# Residue replacements in a nanobody against a thioredoxin-like protein

The target is a thioredoxin-like protein from *Dielma fastidiosa*.

Target sequence: MKKFKLIQLNGDVCAGCAQNLPVVRQVLANRDDCDFVEIGELEEIAKIVRRYGLTHLPALVLLGNNEFIGEVHGYQPEEILAVWLDAKIEQFNRQGERA

Starting nanobody, numbered sequentially along the chain: QVQLVESGGGLVQPGGSLRLSCAASGSDFSDNIMGWYRQAPGKQRELVAHISSRGRTNYADSVKGRFTISRDNAKNTVYLQMNSLKPEDTAVYYCNELVVRDVGPNFRVERGSDSWGQGTQVTVSS

Here is the predicted structure of the unmutated complex.
């Protein structure tokens, strides 16, 4: 199990979420610290919403050590998503170094 | 205040190379994500490359395989090696810190410095 996990929430309620898949694959191609999971089943999405207290349904959820550390709504181009992922992961890692 | 100074631009033929430098004064960039933007006449400024504090990089599709971003934290400097230059690479190039700011349930990538530097002009013409 890798330290980070990026979850894409697919479904009828998020028509734009599937547009992120090619972008996510490009962003994740050059790193080995983040797992990727697609979830499209309503019951599994509901578990995610409940577990992390989401009030809006995001396109992507980022976990570090199974803790929520960020979310993405709608479509994001590769260069923007890449900065976001680096920033969130490095912020999480820096907090752990101080502990 | 942090001052960002871009240099290394110039006039070059198609297929040529240039190396841009971005030097910071006033503070240490070693924990920061740094990016290169470019702005062609009449166009919006666009992010072309970034490098994370741990050295991870990403590039816009238009420059992948031709541009390489790097950093030297001891010199507080970021570089952009530009190879196989094309006329469409003609622009003023700027560097800045990239900051991810949560905006409600979403996010924005913003610049860390309040102002842009003067930039460095790159012109690719035969």
């Amino acid at each position: 199990m890798k330290k980070f996990k990026l979850i894409q929430l697919n479904g009828d309620v998020c028509a734009g979420c599937a547009q992120n898949l090619p972008v996510v694959r490009q962003v994740l191609a050059n790193r080995d610290d983040c797992d990727f999971v697609e979830i499209g089943e309503l019951e599994e999405i509901a578990k995610i919403v409940r577990r992390y207290g989401l009030t809006h349904l995001p396109a992507l959820v980022l976990l570090g050590n199974n803790e929520f550390i960020g979310e993405v709504h709608g479509y994001q181009p590769e260069e923007i998503l890449a900065v976001w992922l680096d920033a969130k992961i490095e912020q999480f890692n820096r907090q752990g170094e101080r502990a | 205040q942090v001052q960002l100074v871009e240099s290394g631009g110039g006039l070059v033929q198609p297929g040529g190379s240039l190396r841009l430098s971005c030097a910071a004064s006033g503070s240490d960039f070693s924990d920061n994500i740094m990016g290169w933007y470019r702005q062609a006449p009449g166009k919006q400024r666009e992010l072309v490359a970034h490098i994370s504090s741990r050295g991870r990089t990403n590039y816009a599709d238009s420059v992948k395989g031709r541009f390489t971003i790097s950093r030297d934290n001891a010199k507080n400097t970021v570089y952009l090696q530009m190879n196989s230059l094309k006329p469409e690479d003609t622009a003023v190039y700027y560097c800045n810190e990239l900051v991810v700011r949560d905006v409600g349930p979403n996010f924005r990538v913003e610049r860390g410095s309040d102002s842009w530097g003067q930039g460095t002009q790159v012109t690719v013409s035969s």

All structures and binding effects described here are computational predictions, not laboratory measurements.

## Methionine in place of Leu98, tryptophan in place of Phe107

In the nanobody's CDR3, Leu98 rests on target Val83, and Phe107 lies against target Val72, Gln76, Ile80 and Trp84. Replacing them with methionine and tryptophan is predicted to destabilize the complex severely. No reliable pose emerges, so contacts cannot assign the blame, and the starting sequence remains the parent.

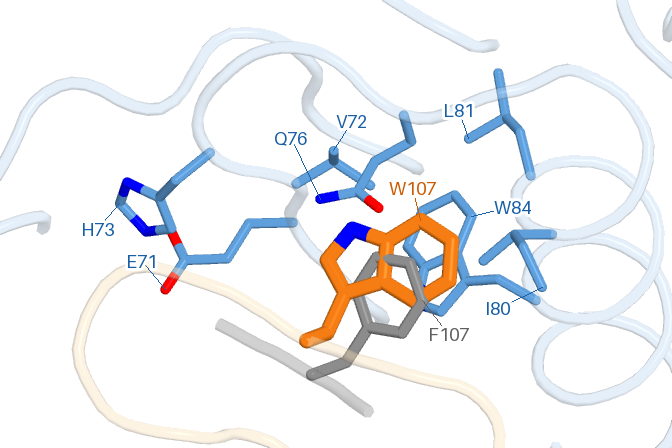
Tryptophan in place of Phe107, with the old side chain gray, the new one orange, and target residues including Val72, Ile80 and Trp84 blue. Only one of the repeated predictions is pictured each time, with dashes for its possible hydrogen bonds; a bond that most other predictions lack is treated as absent in the text.

## Threonine in place of Ser53, leucine in place of Val100

Ser53 in CDR2 hydrogen-bonds to target Glu90, while Val100 in CDR3 sits against Val83, Trp84 and Ala87 on a target helix. With threonine and leucine there, the design ranks far worse than the parent. Its placement is uncertain; either larger side chain might crowd the helix.

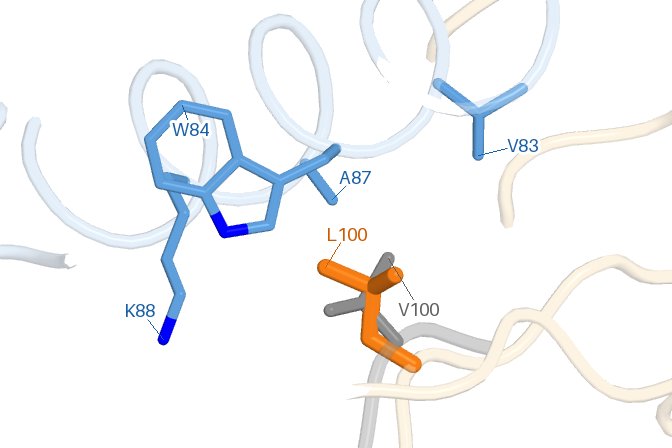
Leucine in place of Val100, beside target Val83, Trp84, Ala87 and Lys88.

## Threonine in place of Ser52, arginine in place of Tyr59

In CDR2, Ser52 touches target Asp86 and hydrogen-bonds to Glu90, and Tyr59 grazes target Glu78. The predicted effect of threonine and arginine together is positive, and this design becomes the parent.

Thr52 keeps serine's contacts and adds packing against Glu90, while Arg59 still only brushes Glu78. Binder Ala60 meets target Glu79, although binder Ser53 and Arg54 lose backbone hydrogen bonds to Glu90. Either the extra methyl group or a positive charge near the target's glutamates could be responsible.

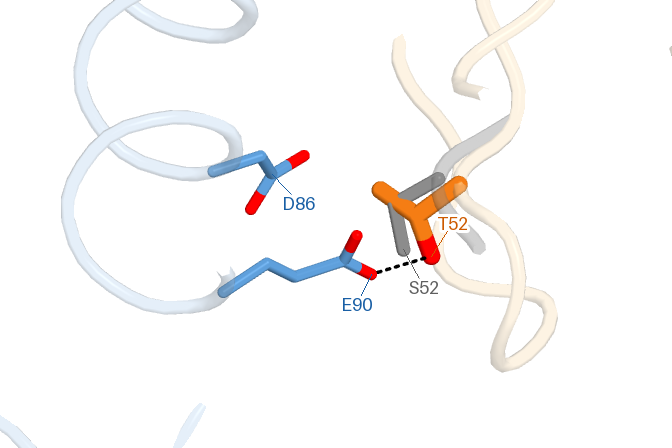
Threonine in place of Ser52, with target Asp86 and Glu90.

## Tryptophan in place of Phe107

Tryptophan now replaces Phe107 on its own, at the patch formed by target Val72, Gln76, Ile80 and Trp84. This is expected to reduce affinity. The indole retains those neighbours and hydrogen-bonds to the backbone of target Glu71, but binder Pro105 loses target His73 and binder Val109 loses Ile80. The larger ring probably displaces the surrounding loop.

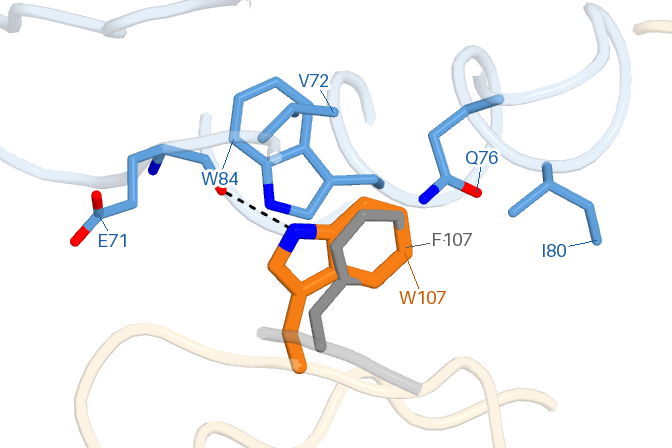
Tryptophan in place of Phe107, among target Glu71, Val72, Gln76, Ile80 and Trp84.

## Tyrosine in place of Phe107

Tyrosine adds only a hydroxyl to Phe107 on that same, largely nonpolar patch. The design ranks worse than the parent. Tyr107 gains a hydrogen bond to target Gln76, but binder Val109 leaves target Ile80, and binder Asp31 loses its backbone bond to target Arg94. As with tryptophan, a new polar contact seems not to repay a disturbed fit.

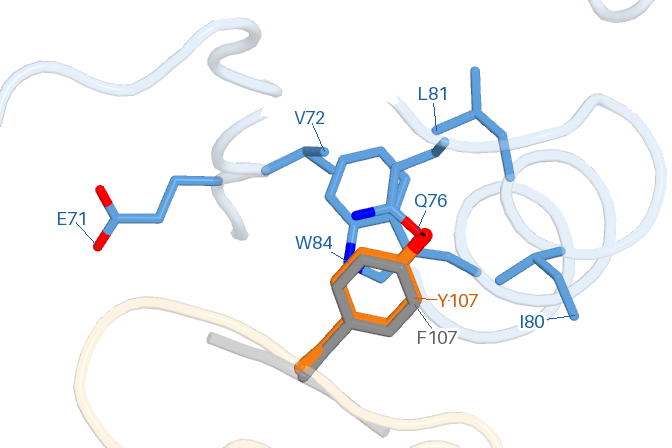
Tyrosine in place of Phe107, near target Val72, Gln76, Ile80 and Trp84.

## Tyrosine in place of Arg59, glycine in place of Pro105

Arg59, lightly touching target Glu78, reverts to tyrosine. Glycine replaces Pro105 in CDR3, which leans on target His73 and makes a backbone hydrogen bond to it. The predicted effect is strongly negative.

Gly105 bonds to the His73 backbone but lacks the ring's packing, and Tyr59 finds no lasting partner. Binder Asp31, Asn58 and Lys64 also lose hydrogen bonds. Glycine may loosen the loop, though its effect cannot be separated from the loss of arginine.

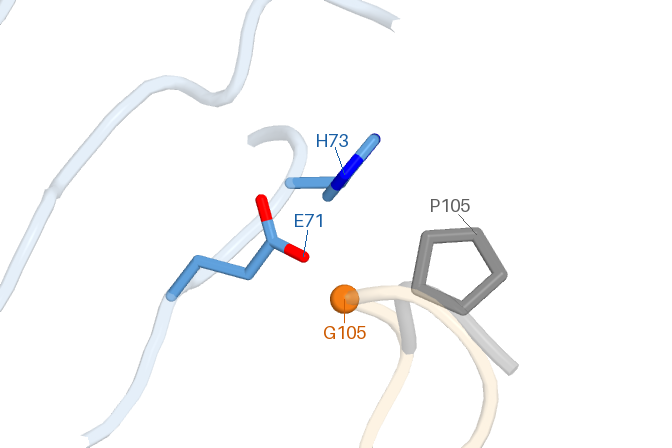
Glycine in place of Pro105, beside target Glu71 and His73.

## Phenylalanine in place of Arg56, tyrosine in place of Asn58

Arg56 in CDR2 forms a salt bridge with target Asp86, bonds to the backbone of target Asn30 and lies against target Arg31 despite their like charges. Binder Asn58 hydrogen-bonds to target Glu78 and touches Ala82. Phenylalanine and tyrosine here are predicted to destabilize the complex greatly.

Both rings find surfaces to rest on, but those polar links disappear, and binder Thr52 lets go of target Glu90. Packing alone appears a poor substitute in this polar region.

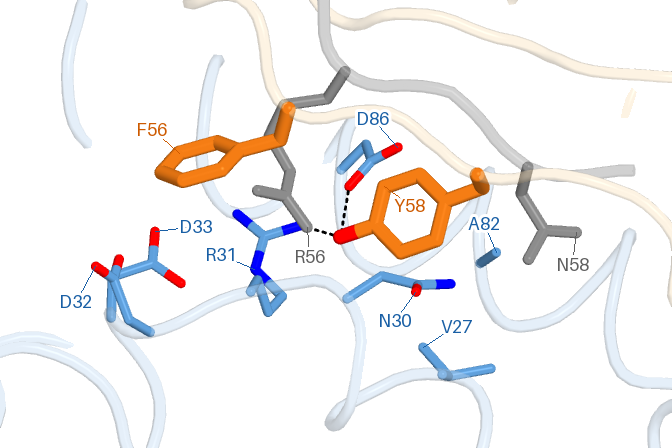
Phenylalanine in place of Arg56 and tyrosine in place of Asn58, near target Asn30, Arg31, Ala82 and Asp86.

## Valine in place of Asn58, glutamate in place of Val109

Valine replaces Asn58, the partner of target Glu78, and glutamate replaces Val109, which covers target Ile80 and Val83 from CDR3. The pair ranks far worse, with no dependable binding geometry. A carboxylate against nonpolar side chains would plausibly be costly, but valine also cannot make asparagine's side-chain hydrogen bond.

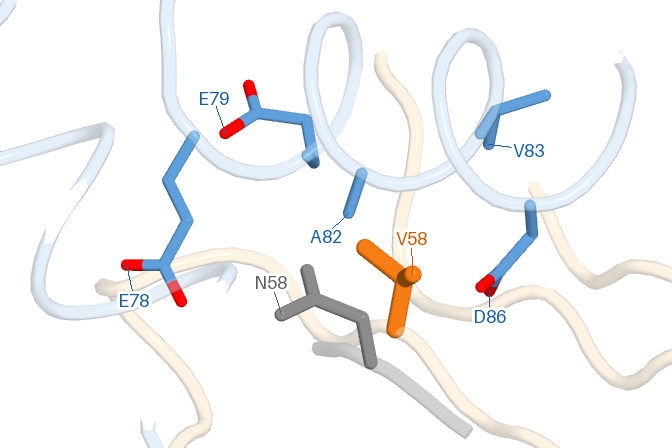
Valine in place of Asn58, laid onto the parent's pose near target Glu78, Glu79 and Ala82.

## Glutamine in place of Arg56

Glutamine removes the charge from Arg56, which contacts target Asn30, Arg31 and Asp86. A large drop in affinity is expected. Gln56 preserves the bond to the Asn30 backbone but loses both the Asp86 salt bridge and the Arg31 packing. Arginine's charge and reach therefore seem to outweigh any repulsion from Arg31.

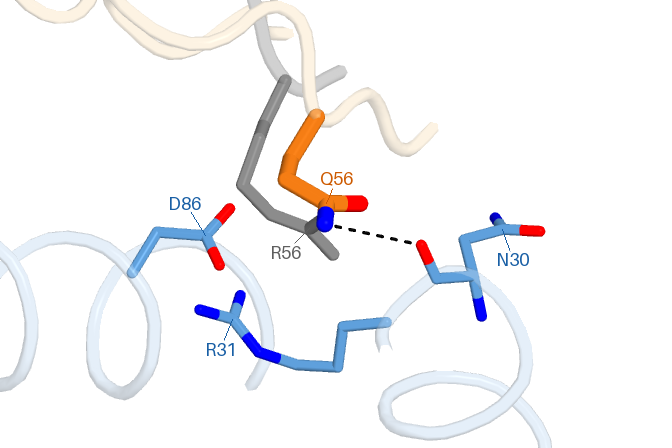
Glutamine in place of Arg56, with target Asn30, Arg31 and Asp86.

## Valine in place of Leu98

Leu98, in contact with target Val83, is shortened to valine. The replacement is predicted to stabilize the complex and is carried forward. Val98 touches the same residue, so the contacts do not explain the gain. A compact, beta-branched side chain may support the base of CDR3 better.

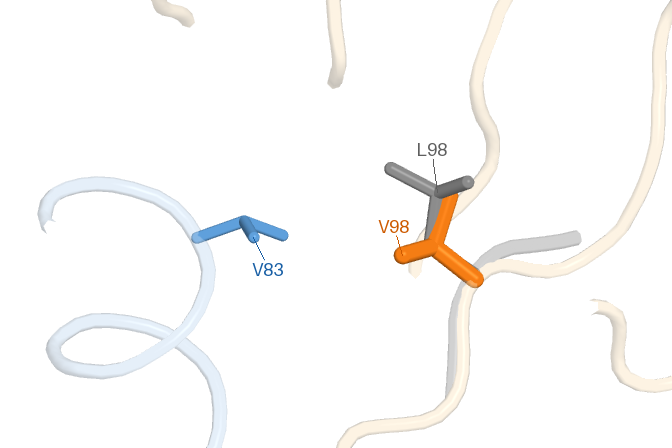
Valine in place of Leu98, next to target Val83.

## Aspartate in place of Arg54

In the current parent, Arg54 in CDR2 forms a salt bridge with target Glu97, and aspartate reverses its charge. The design ranks better and becomes the new parent.

Local electrostatics would suggest otherwise, since the bridge is gone and Asp54 sits near target Glu90. However, binder Ile33 gains packing against target Asp86 and Glu90, as does binder Arg56 against Asp86. The shorter residue may let the neighbouring loops settle onto the helix.

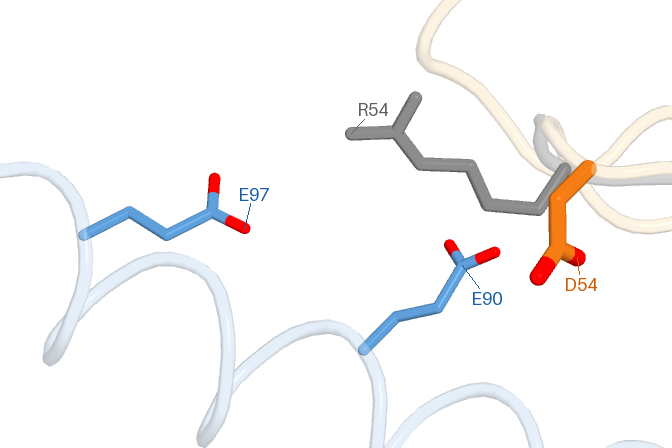
Aspartate in place of Arg54, with target Glu90 and Glu97.

## Serine in place of Thr57

Serine removes a methyl group from Thr57, a CDR2 residue with no persistent target contact. The predicted effect is neutral, and the parent keeps threonine. Ser57 only skims target Asn30, consistent with a peripheral position.

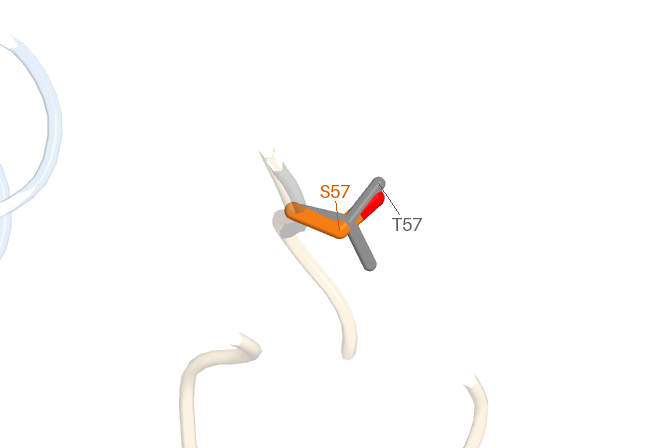
Serine in place of Thr57, with no target residue near enough to draw.

## Lysine in place of Arg59, leucine in place of Val109

By this stage Arg59 makes a salt bridge with target Glu78 and a backbone hydrogen bond to Glu79, while Val109 still covers target Ile80 and Val83. Lysine and leucine together are expected to reduce affinity. Leu109 keeps valine's partners, but Lys59 merely brushes Glu79. The lost polar contacts are the likelier cause, although leucine's bulk may contribute.

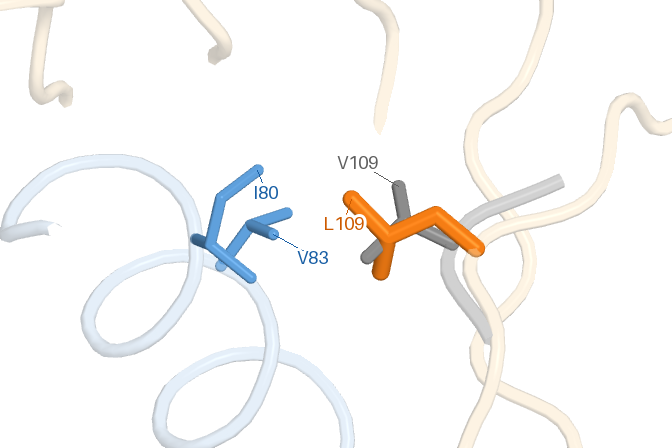
Leucine in place of Val109, against target Ile80 and Val83.

## Isoleucine in place of Val100

Isoleucine lengthens Val100 where it meets target Val83, Trp84 and Ala87. The design ranks about level with the parent and is not adopted. Ile100 holds the same contacts, while binder Val109 loses Val83. There appears to be room for a slightly larger beta-branched residue, but no reward.

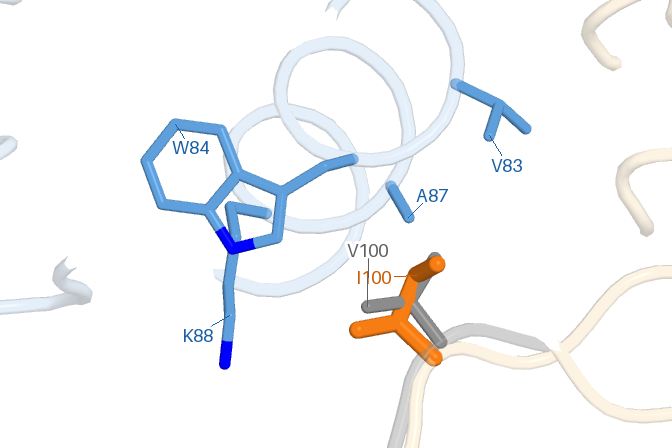
Isoleucine in place of Val100, beside target Val83, Trp84, Ala87 and Lys88.

## Phenylalanine in place of Arg59

Phenylalanine alone replaces Arg59, the partner of target Glu78 and Glu79. This is predicted to destabilize the complex. The ring hardly reaches either glutamate, and although binder Ala60 gains contact with Glu79, binder Leu47 loses its packing there and His50 its hydrogen bonds. Arginine probably helps anchor this acidic end of the helix.

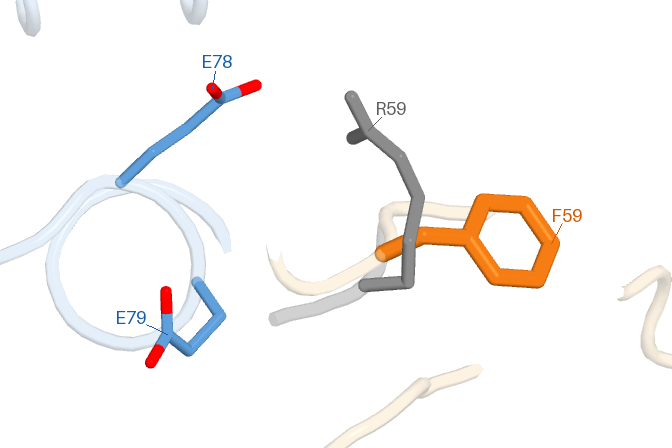
Phenylalanine in place of Arg59, near target Glu78 and Glu79.

## Valine in place of Asp31, tyrosine in place of Arg59

Valine replaces Asp31 in CDR1, whose backbone bonds to target Arg94, and tyrosine replaces Arg59 beside target Glu78 and Glu79. The predicted effect is negative. Val31 keeps the backbone bond, whereas Tyr59 loses arginine's polar links and binder Leu47 comes away from target Glu79 and Val83. The resemblance to the phenylalanine design points to position 59, without clearing valine.

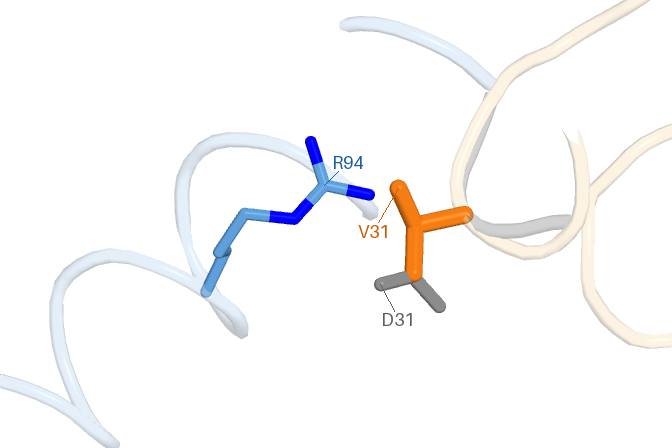
Valine in place of Asp31, beside target Arg94.

## Tyrosine in place of Ile33

Ile33 in CDR1 lies across target Asp86, Ala87 and Glu90. With tyrosine there, the design ranks worse. Tyr33 adds hydrogen bonds to those residues and reaches target Val83, but binder Asp31 and Ser53 lose their backbone bonds to the target, and binder Leu47 loses Val83. The ring probably gains its contacts at its neighbours' expense.

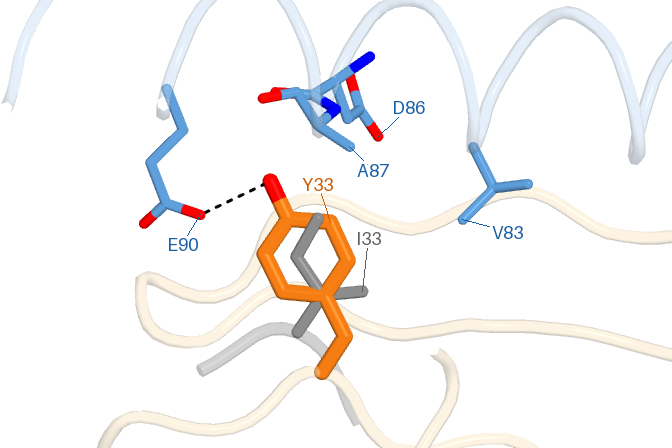
Tyrosine in place of Ile33, against target Val83, Asp86, Ala87 and Glu90.

## The final design and what the predictions favor

The best design carries threonine in place of Ser52, aspartate in place of Arg54, arginine in place of Tyr59 and valine in place of Leu98. It ranks far better than the start, and its interface is predicted with confidence.

Final sequence: QVQLVESGGGLVQPGGSLRLSCAASGSDFSDNIMGWYRQAPGKQRELVAHITSDGRTNRADSVKGRFTISRDNAKNTVYLQMNSLKPEDTAVYYCNEVVVRDVGPNFRVERGSDSWGQGTQVTVSS

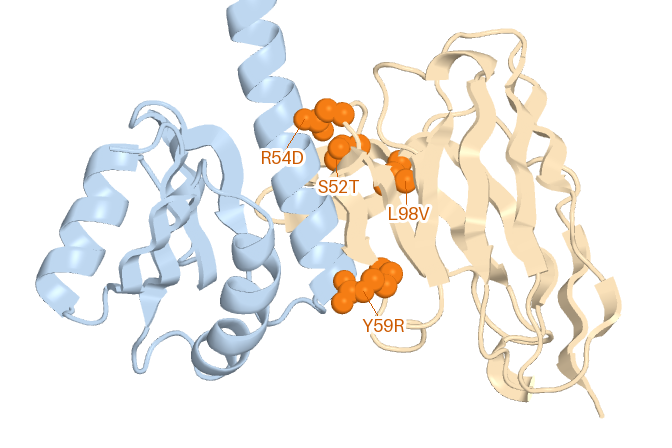
The final complex, with the target pale blue, the nanobody pale orange and the side chains that differ from the start as orange spheres.

The predictions favor a binder that follows the target's helical surface from Glu78 to Arg94. The nonpolar patch around target Ile80, Val83, Trp84 and Ala87 suits compact side chains at binder positions 33, 98, 100 and 109, with phenylalanine at 107. Alongside it, binder Pro105 holds target His73.

The acidic flank suits polar partners: binder Arg56 for target Asp86, binder Arg59 for target Glu78 and Glu79, and hydrogen bonds from binder His50 and Ser53. Positive charge is not favored everywhere, since aspartate outranks arginine at binder position 54.

The predictions argue against giving up either Arg56 or Arg59, and against bulkier side chains at binder positions 33 and 107, where new hydrogen bonds come with lost contacts elsewhere. Glycine at 105, leucine at 100 and glutamate at 109 also look risky, though that evidence comes only from paired replacements.